# Design review: a minibinder for an Alistipes GH18 protein

## The starting interface

The starting design was a 68-residue minibinder against a GH18 domain-containing protein from Alistipes sp. An66. The target sequence may represent only one domain.

Target: MITSCAKDAMEPQVDAAVVSTTRAYGDKTPKVMAYIEVNDTNPLNAMLYRMDGEPFIDIVTIFAANIRANGTEPQLWLNDNVTKILVPDAGSTTTGHYKYVQPIRQDGGKVLMTILGDHQRVGVANLTEANQEKFAEILAWAVEEYQLDGIDFDDVHI

Starting binder: MDDDDDDIIRLVVKIVNREGDQVLIRLTFYSEDELEQFLEMLEKLVEEQGVDYEMYFLDDETDRRRFQ

Structure prediction before any mutation:
Amino acid sequence: MITSCAKDAMEPQVDAAVVSTTRAYGDKTPKVMAYIEVNDTNPLNAMLYRMDGEPFIDIVTIFAANIRANGTEPQLWLNDNVTKILVPDAGSTTTGHYKYVQPIRQDGGKVLMTILGDHQRVGVANLTEANQEKFAEILAWAVEEYQLDGIDFDDVHI
Amino acid sequence: MDDDDDDIIRLVVKIVNREGDQVLIRLTFYSEDELEQFLEMLEKLVEEQGVDYEMYFLDDETDRRRFQ
């Protein structure tokens, strides 16, 4: 083999990918998504599975947060285990998302938070236009606050 | 051959290493070619790391209740 055993980087061969994205996210197919039920499973387990030295798992979902009503307004609700994964202790840079999210992202993975519906009838999912905008703002805040790559919606009632 | 709903393949794979660290993977494929590509990747993972796995094909009801 030419010296490098193709290790010039984590990217695929230079054949087409040099100008492309450098994330496994862009080249590998099919994408593998792990669902991490945080009550039972450490999210960092996703990093243990490697194929040719690269992550086997491309997307990790933190399962799960809920949407709930607080009076007439939507809010996110996290149980204690999801809180442990996403919310650092005060002043800490080694707990919460620093411990459980950043390492996965630094390894090239994408981390999403799954939102479960509030398990009410379908009509409850009909937020007013103002509440839809407020919930979208809450989700955008959460993505930034918890250093996520995005949100995964799980439509369990339809 | 058609793009109707009969082509959807839903799969759950539980992978565990020798230390017992496990992950649950959920996949939806829209063609058998994608499934074959995934199976080739999984075989490579097994060969390289000696993992065990269990594989389950799902219907919609099982998917909703089991993996929320």

Every structure and binding outcome here came from computation, with no experimental data behind it.

The binder's strand 2 paired with a target strand, forming backbone hydrogen bonds from Leu24 to target Tyr35 and from Arg26 to target Met33. Its helix 1 lay across the target's loops, with Phe38, Met41 and Leu45 all against target Phe56, and Lys44 in a salt bridge with target Asp52. The binder loop holding Asn17 and Asp21 met target Tyr49.

## The binder's loop and helix 1

The first design, carrying Asp21Val and Glu48Asp, was predicted to bind less tightly than the start. Binder Asp48 kept a negative charge beside target Asp52 and, being shorter, lost the packing on target Met51. Val21 added contact with target Asn45, but binder Asn17 and Gln22 lost hydrogen bonds to the target. Both mutations were dropped.

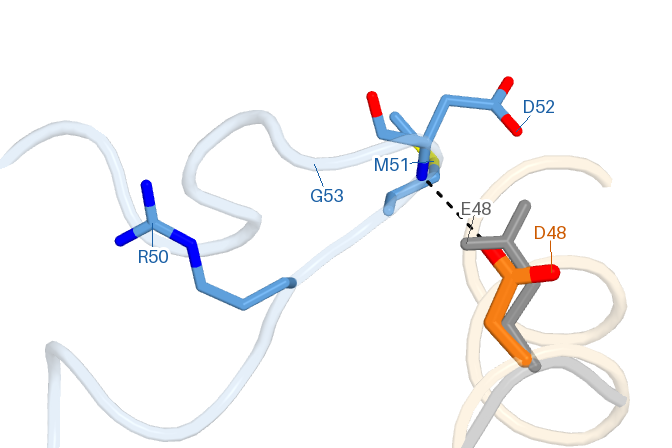
Glu48Asp beside target Arg50 to Gly53, with the old side chain gray, the new one orange and the target's residues blue. In every panel, a dashed line is a polar contact in that particular model; some don't hold up in repeat predictions, and the text doesn't count them.

With Asn17Gly and Phe38His in place, predicted binding fell. Binder Gly17 lost the hydrogen bond and nearly all contact with target Tyr49. Where Phe38 had covered target Pro30, Val32 and Phe56, the smaller, more polar histidine reached only Pro30. The pose shifted, and either mutation could have loosened it.

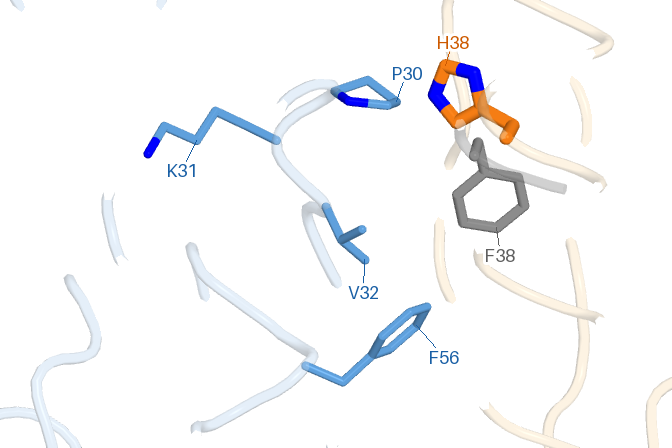
Phe38His with target Pro30, Lys31, Val32 and Phe56.

Against the start, the Val16Asn and Glu48Gln variant ranked higher for predicted binding. Binder position 16 only grazed target Tyr49 before and after. Gln48 kept the hydrogen bond to the backbone of target Asp52, added another to that residue and packed against it, giving up target Met51. Replacing a repulsive carboxylate with a neutral amide was the likeliest explanation, although it was not tested alone. This became the best design so far, and both mutations were carried forward.

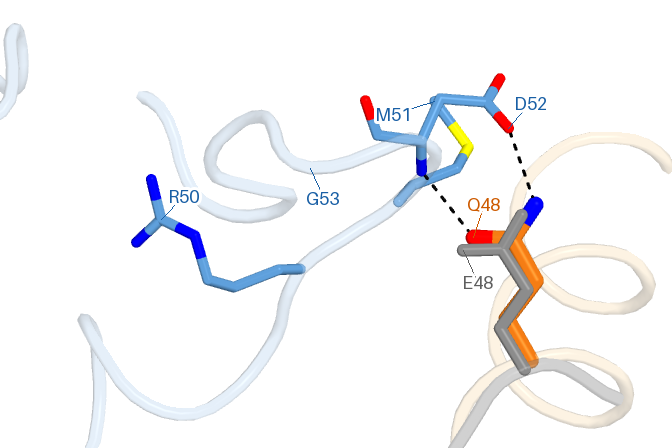
Glu48Gln with target Arg50, Met51, Asp52 and Gly53.

## The binder's strands and the loop between them

The design with Arg26Leu and Gln68Met was expected to bind about as well as the best design so far. In that parent, binder Arg26 also reached target Ile158 and the backbone of Val156. Leucine lost these contacts but kept the pairing with target Met33 and the packing on target Tyr35, which binder Met68 now touched too. The arginine's reach appeared dispensable, but neither mutation was kept.

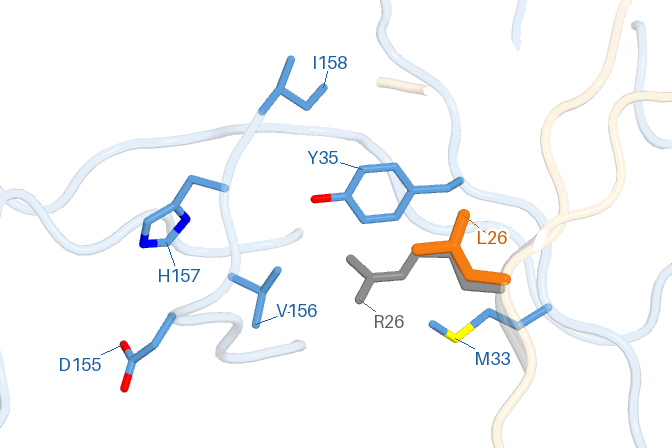
Arg26Leu with target Met33, Tyr35 and Asp155 to Ile158.

Ile15Phe with Leu58Tyr lowered predicted binding. Binder Phe15 reached target Phe56 as well as Tyr49, while Tyr58 made no lasting contact. The binder's loop rearranged its contacts, gaining hydrogen bonds to target Thr41 and Asn45 but losing those from Asn17 and Asp21 to target Tyr49. The bulkier ring at 15 may have crowded it.

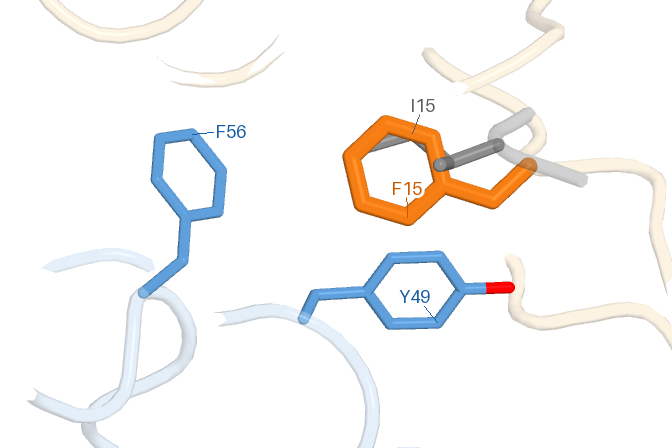
Ile15Phe with target Tyr49 and Phe56.

The Asp21Glu and Phe67Glu variant ranked about level with the best design so far for predicted binding. Binder Glu21 retained the backbone hydrogen bond to target Tyr49 and the packing on target Leu48, losing only target Asn45. Binder Glu67 picked up target Asn66. The exchange brought no evident benefit and was set aside.

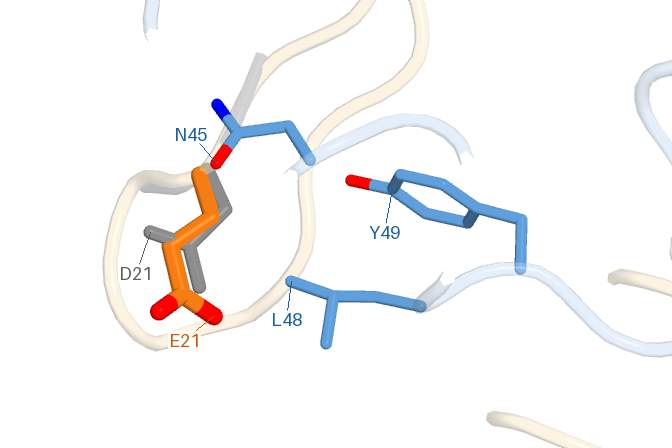
Asp21Glu with target Asn45, Leu48 and Tyr49.

Ile15Leu and Gln37Arg gave a design expected to bind much as its parent did, and it was not adopted. Binder Leu15 added a backbone hydrogen bond to target Tyr49 and packing on target Phe56, while position 37 still only brushed target Thr29 and Pro30. The contacts did not explain why these additions brought no gain.

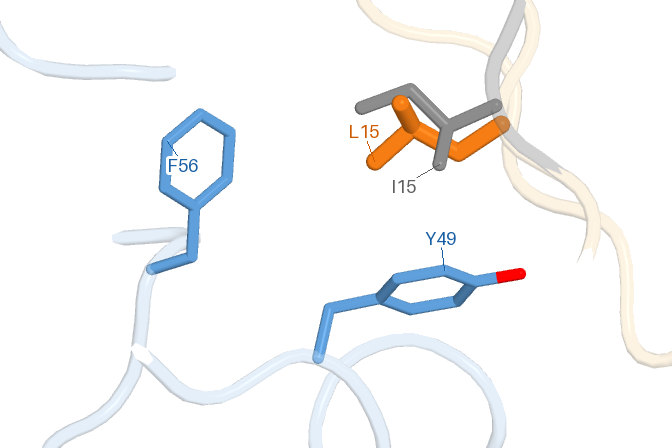
Ile15Leu with target Tyr49 and Phe56.

## The binder's helices

With Leu42Phe and Arg64Gln, computed binding dropped. Binder Phe42 packed on target Phe56, which leucine had scarcely reached, and position 64 remained marginal near target His157. Binder Phe29 lost its contact with target Pro30. The larger ring may have disturbed the surrounding packing, but the cause was unclear.

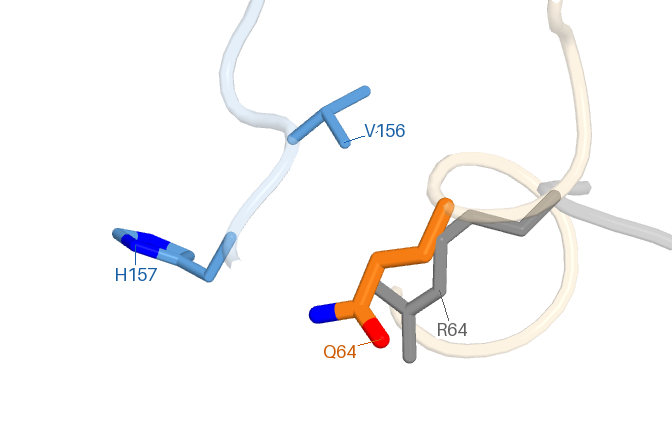
Arg64Gln near target Val156 and His157, with the old binder laid onto the new pose.

The variant with Gln49Asn and Asp60Glu ranked below the best design so far for predicted binding. Binder Gln49 had hydrogen-bonded to the backbones of target Leu48 and Arg50 and packed on target Tyr49 and Arg50. Asparagine, one methylene shorter, kept only the bond to Arg50. Binder position 60 made no stable contact either way, so lost reach at 49 was the probable cause.

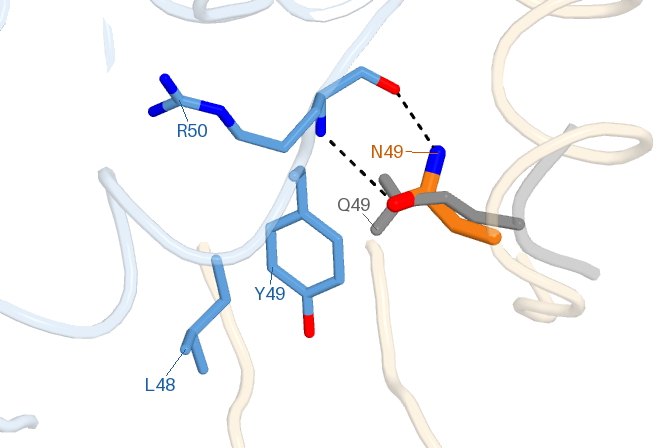
Gln49Asn with target Leu48, Tyr49 and Arg50.

The design carrying Arg10Met and Gln37His was predicted to bind about as tightly as its parent. Binder position 10 stayed out of steady contact, and His37 only skimmed target Thr29 and Pro30. Both positions seemed peripheral, and neither mutation was retained.

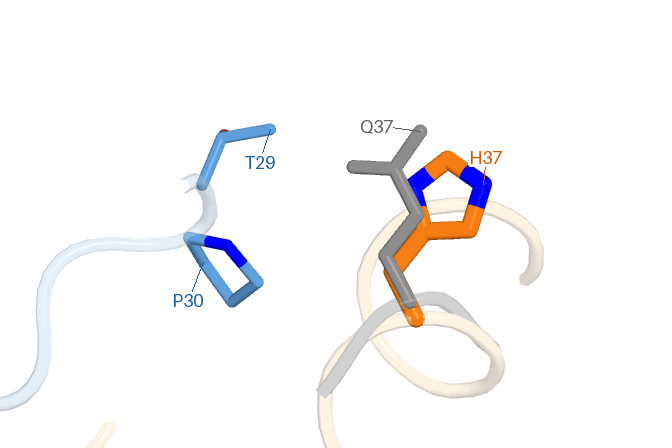
Gln37His near target Thr29 and Pro30.

With Leu45Asp and Asp60Tyr, predicted binding fell sharply. The complex could not be modelled with confidence, so the new contacts were unknown. Binder Leu45 had packed on target Tyr49, Arg50 and Phe56, whereas Asp60 had been away from the interface. Burying a carboxylate against aromatic rings carries a high desolvation cost, which made Leu45Asp the stronger suspect.

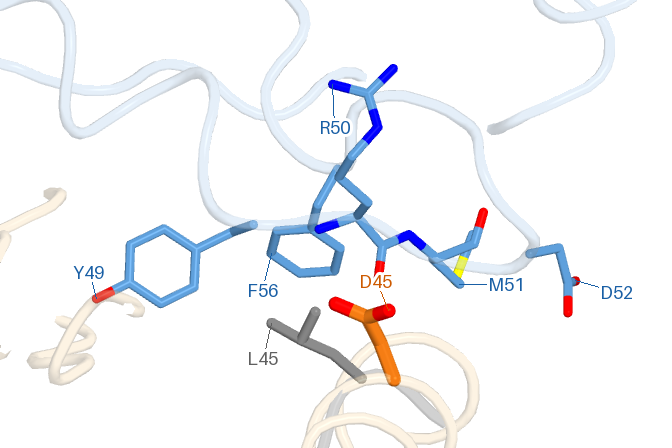
Leu45Asp with target Tyr49 to Asp52 and Phe56, the variant laid onto the earlier design's pose.

## The binder's loop and strand 2

The Asn17Tyr and Asp21Trp variant ranked lower for predicted binding than the best design so far. Binder Tyr17 packed on target Tyr49 but lost the backbone hydrogen bond. Trp21 kept its own bond to that residue and its contact with target Leu48, but lost target Asn45. The larger rings gained no new partners and may have suited the loop poorly.

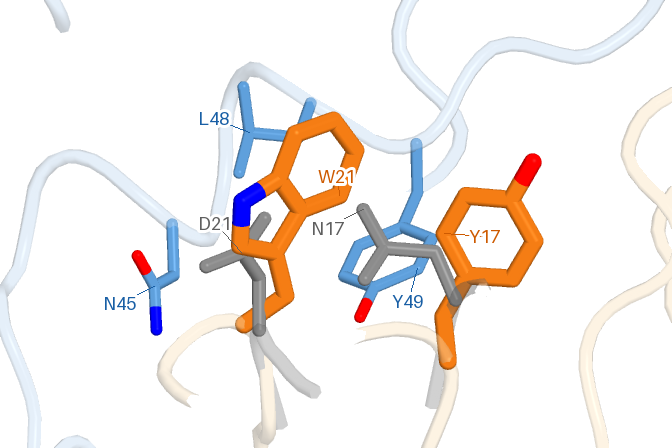
Asp21Trp and Asn17Tyr with target Asn45, Leu48 and Tyr49.

The design with Asn16Tyr and Arg26Phe was expected to bind about as well as its parent, and was not kept. Binder Tyr16 remained at the fringe of target Tyr49. Like leucine, Phe26 preserved the pairing with target Met33 and the packing on target Tyr35 while losing target Val156 and Ile158.

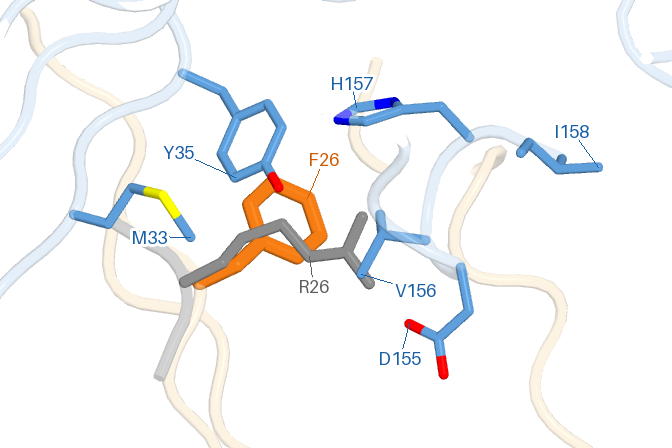
Arg26Phe with target Met33, Tyr35 and Asp155 to Ile158.

Val23Thr with Arg26Met reduced predicted binding by a large margin. Binder Val23 had nestled among target Ala34, Asn45, Tyr49 and Ile57. Threonine, similar in shape but polar, hydrogen-bonded to and packed on Tyr49 alone. Binder Met26 lost the pairing with target Met33, and the binder's loop lost its hydrogen bonds to target Tyr49. A hydroxyl probably suited this largely nonpolar site badly.

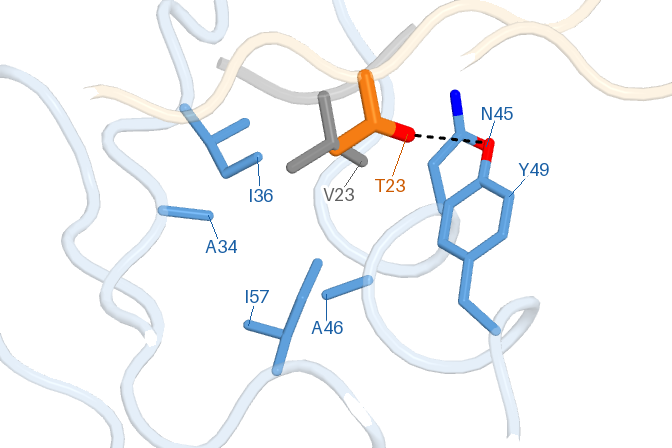
Val23Thr with target Ala34, Ile36, Asn45, Ala46, Tyr49 and Ile57.

The Val23Tyr and Arg26Tyr variant ranked far below the best design so far for predicted binding. Binder Tyr23 lay against target Thr41, Asn45 and Tyr49, no longer reaching Ala34 or Ile57, which suggested it was too large for the site. Binder Tyr26 touched target Tyr35 but lost the strand pairing. Since leucine and phenylalanine had been tolerated at 26, position 23 was the likelier source of both steep declines, though no design isolated it.

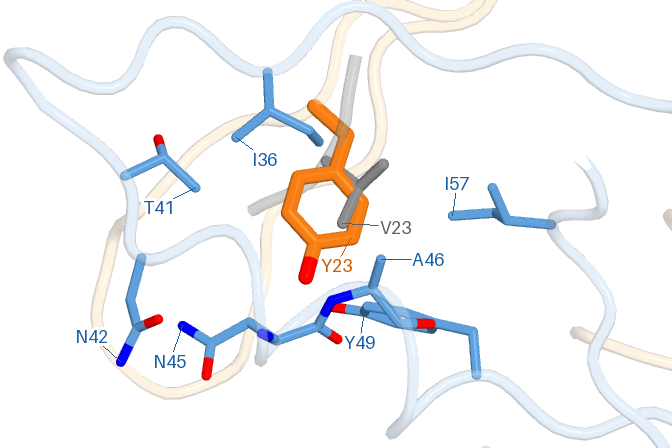
Val23Tyr with target Ile36, Thr41, Asn42, Asn45, Ala46, Tyr49 and Ile57.

The design with Leu24Glu and Leu27Gln was predicted to bind more tightly than the best design so far, and replaced it. Binder Glu24 kept the backbone pairing with target Tyr35. Gln27 still packed on target Val32, and its amide added hydrogen bonds to the backbones of target Lys31 and Met33. These bonds plausibly reinforced the strand pairing, although a contribution from Glu24 could not be excluded.

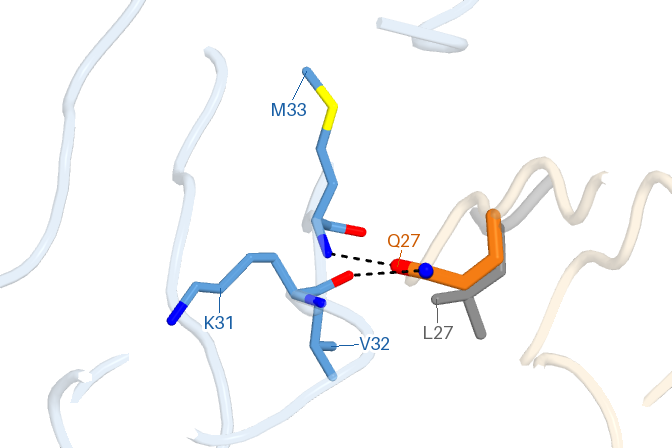
Leu27Gln with target Lys31, Val32 and Met33.

## The interface as a whole

The best design overall carried Val16Asn, Leu24Glu, Leu27Gln and Glu48Gln. It ranked above the start for predicted binding, and its interface was modelled with confidence.

Final binder: MDDDDDDIIRLVVKINNREGDQVEIRQTFYSEDELEQFLEMLEKLVEQQGVDYEMYFLDDETDRRRFQ

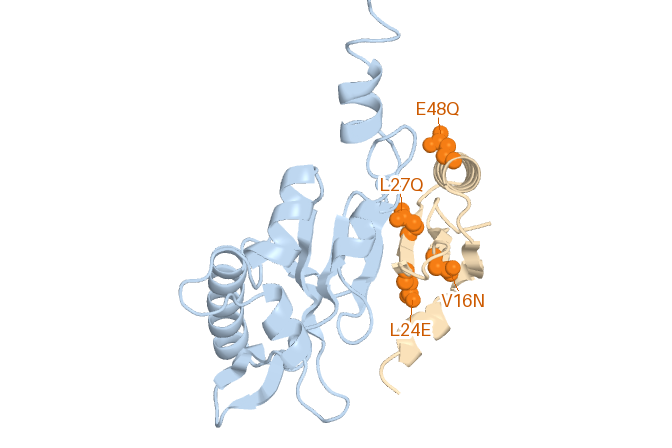
The final complex, with the target pale blue, the binder pale orange and side chains that differ from the start as orange spheres.

Mutations came in pairs, so the preferences at individual positions remained inferences. The predictions favored a binder strand paired with target Met33 and Tyr35 through positions 26 and 24, with a small hydrophobic valine at binder position 23. They also favored keeping nonpolar binder Ile25, Phe38, Met41 and Leu45 around target Phe56, and Asn17 and Asp21 in the binder loop that held target Tyr49.

At the polar edges, the predictions favored glutamine at binder positions 27, 48 and 49, each long enough to reach the target's backbone. Target Asp52 was best met by that neutral amide at 48 alongside the positive charge of binder Lys44. Binder positions 10, 16 and 37 appeared tolerant, as did 26 provided its backbone pairing survived.

The predictions argued against an acid at binder position 45 or 48, a polar or bulky residue at 23, and shorter side chains at 17, 38 or 49. Designs with new aromatic rings at binder positions 15, 17, 21 or 42 also fared worse, even where the ring added contact with the target.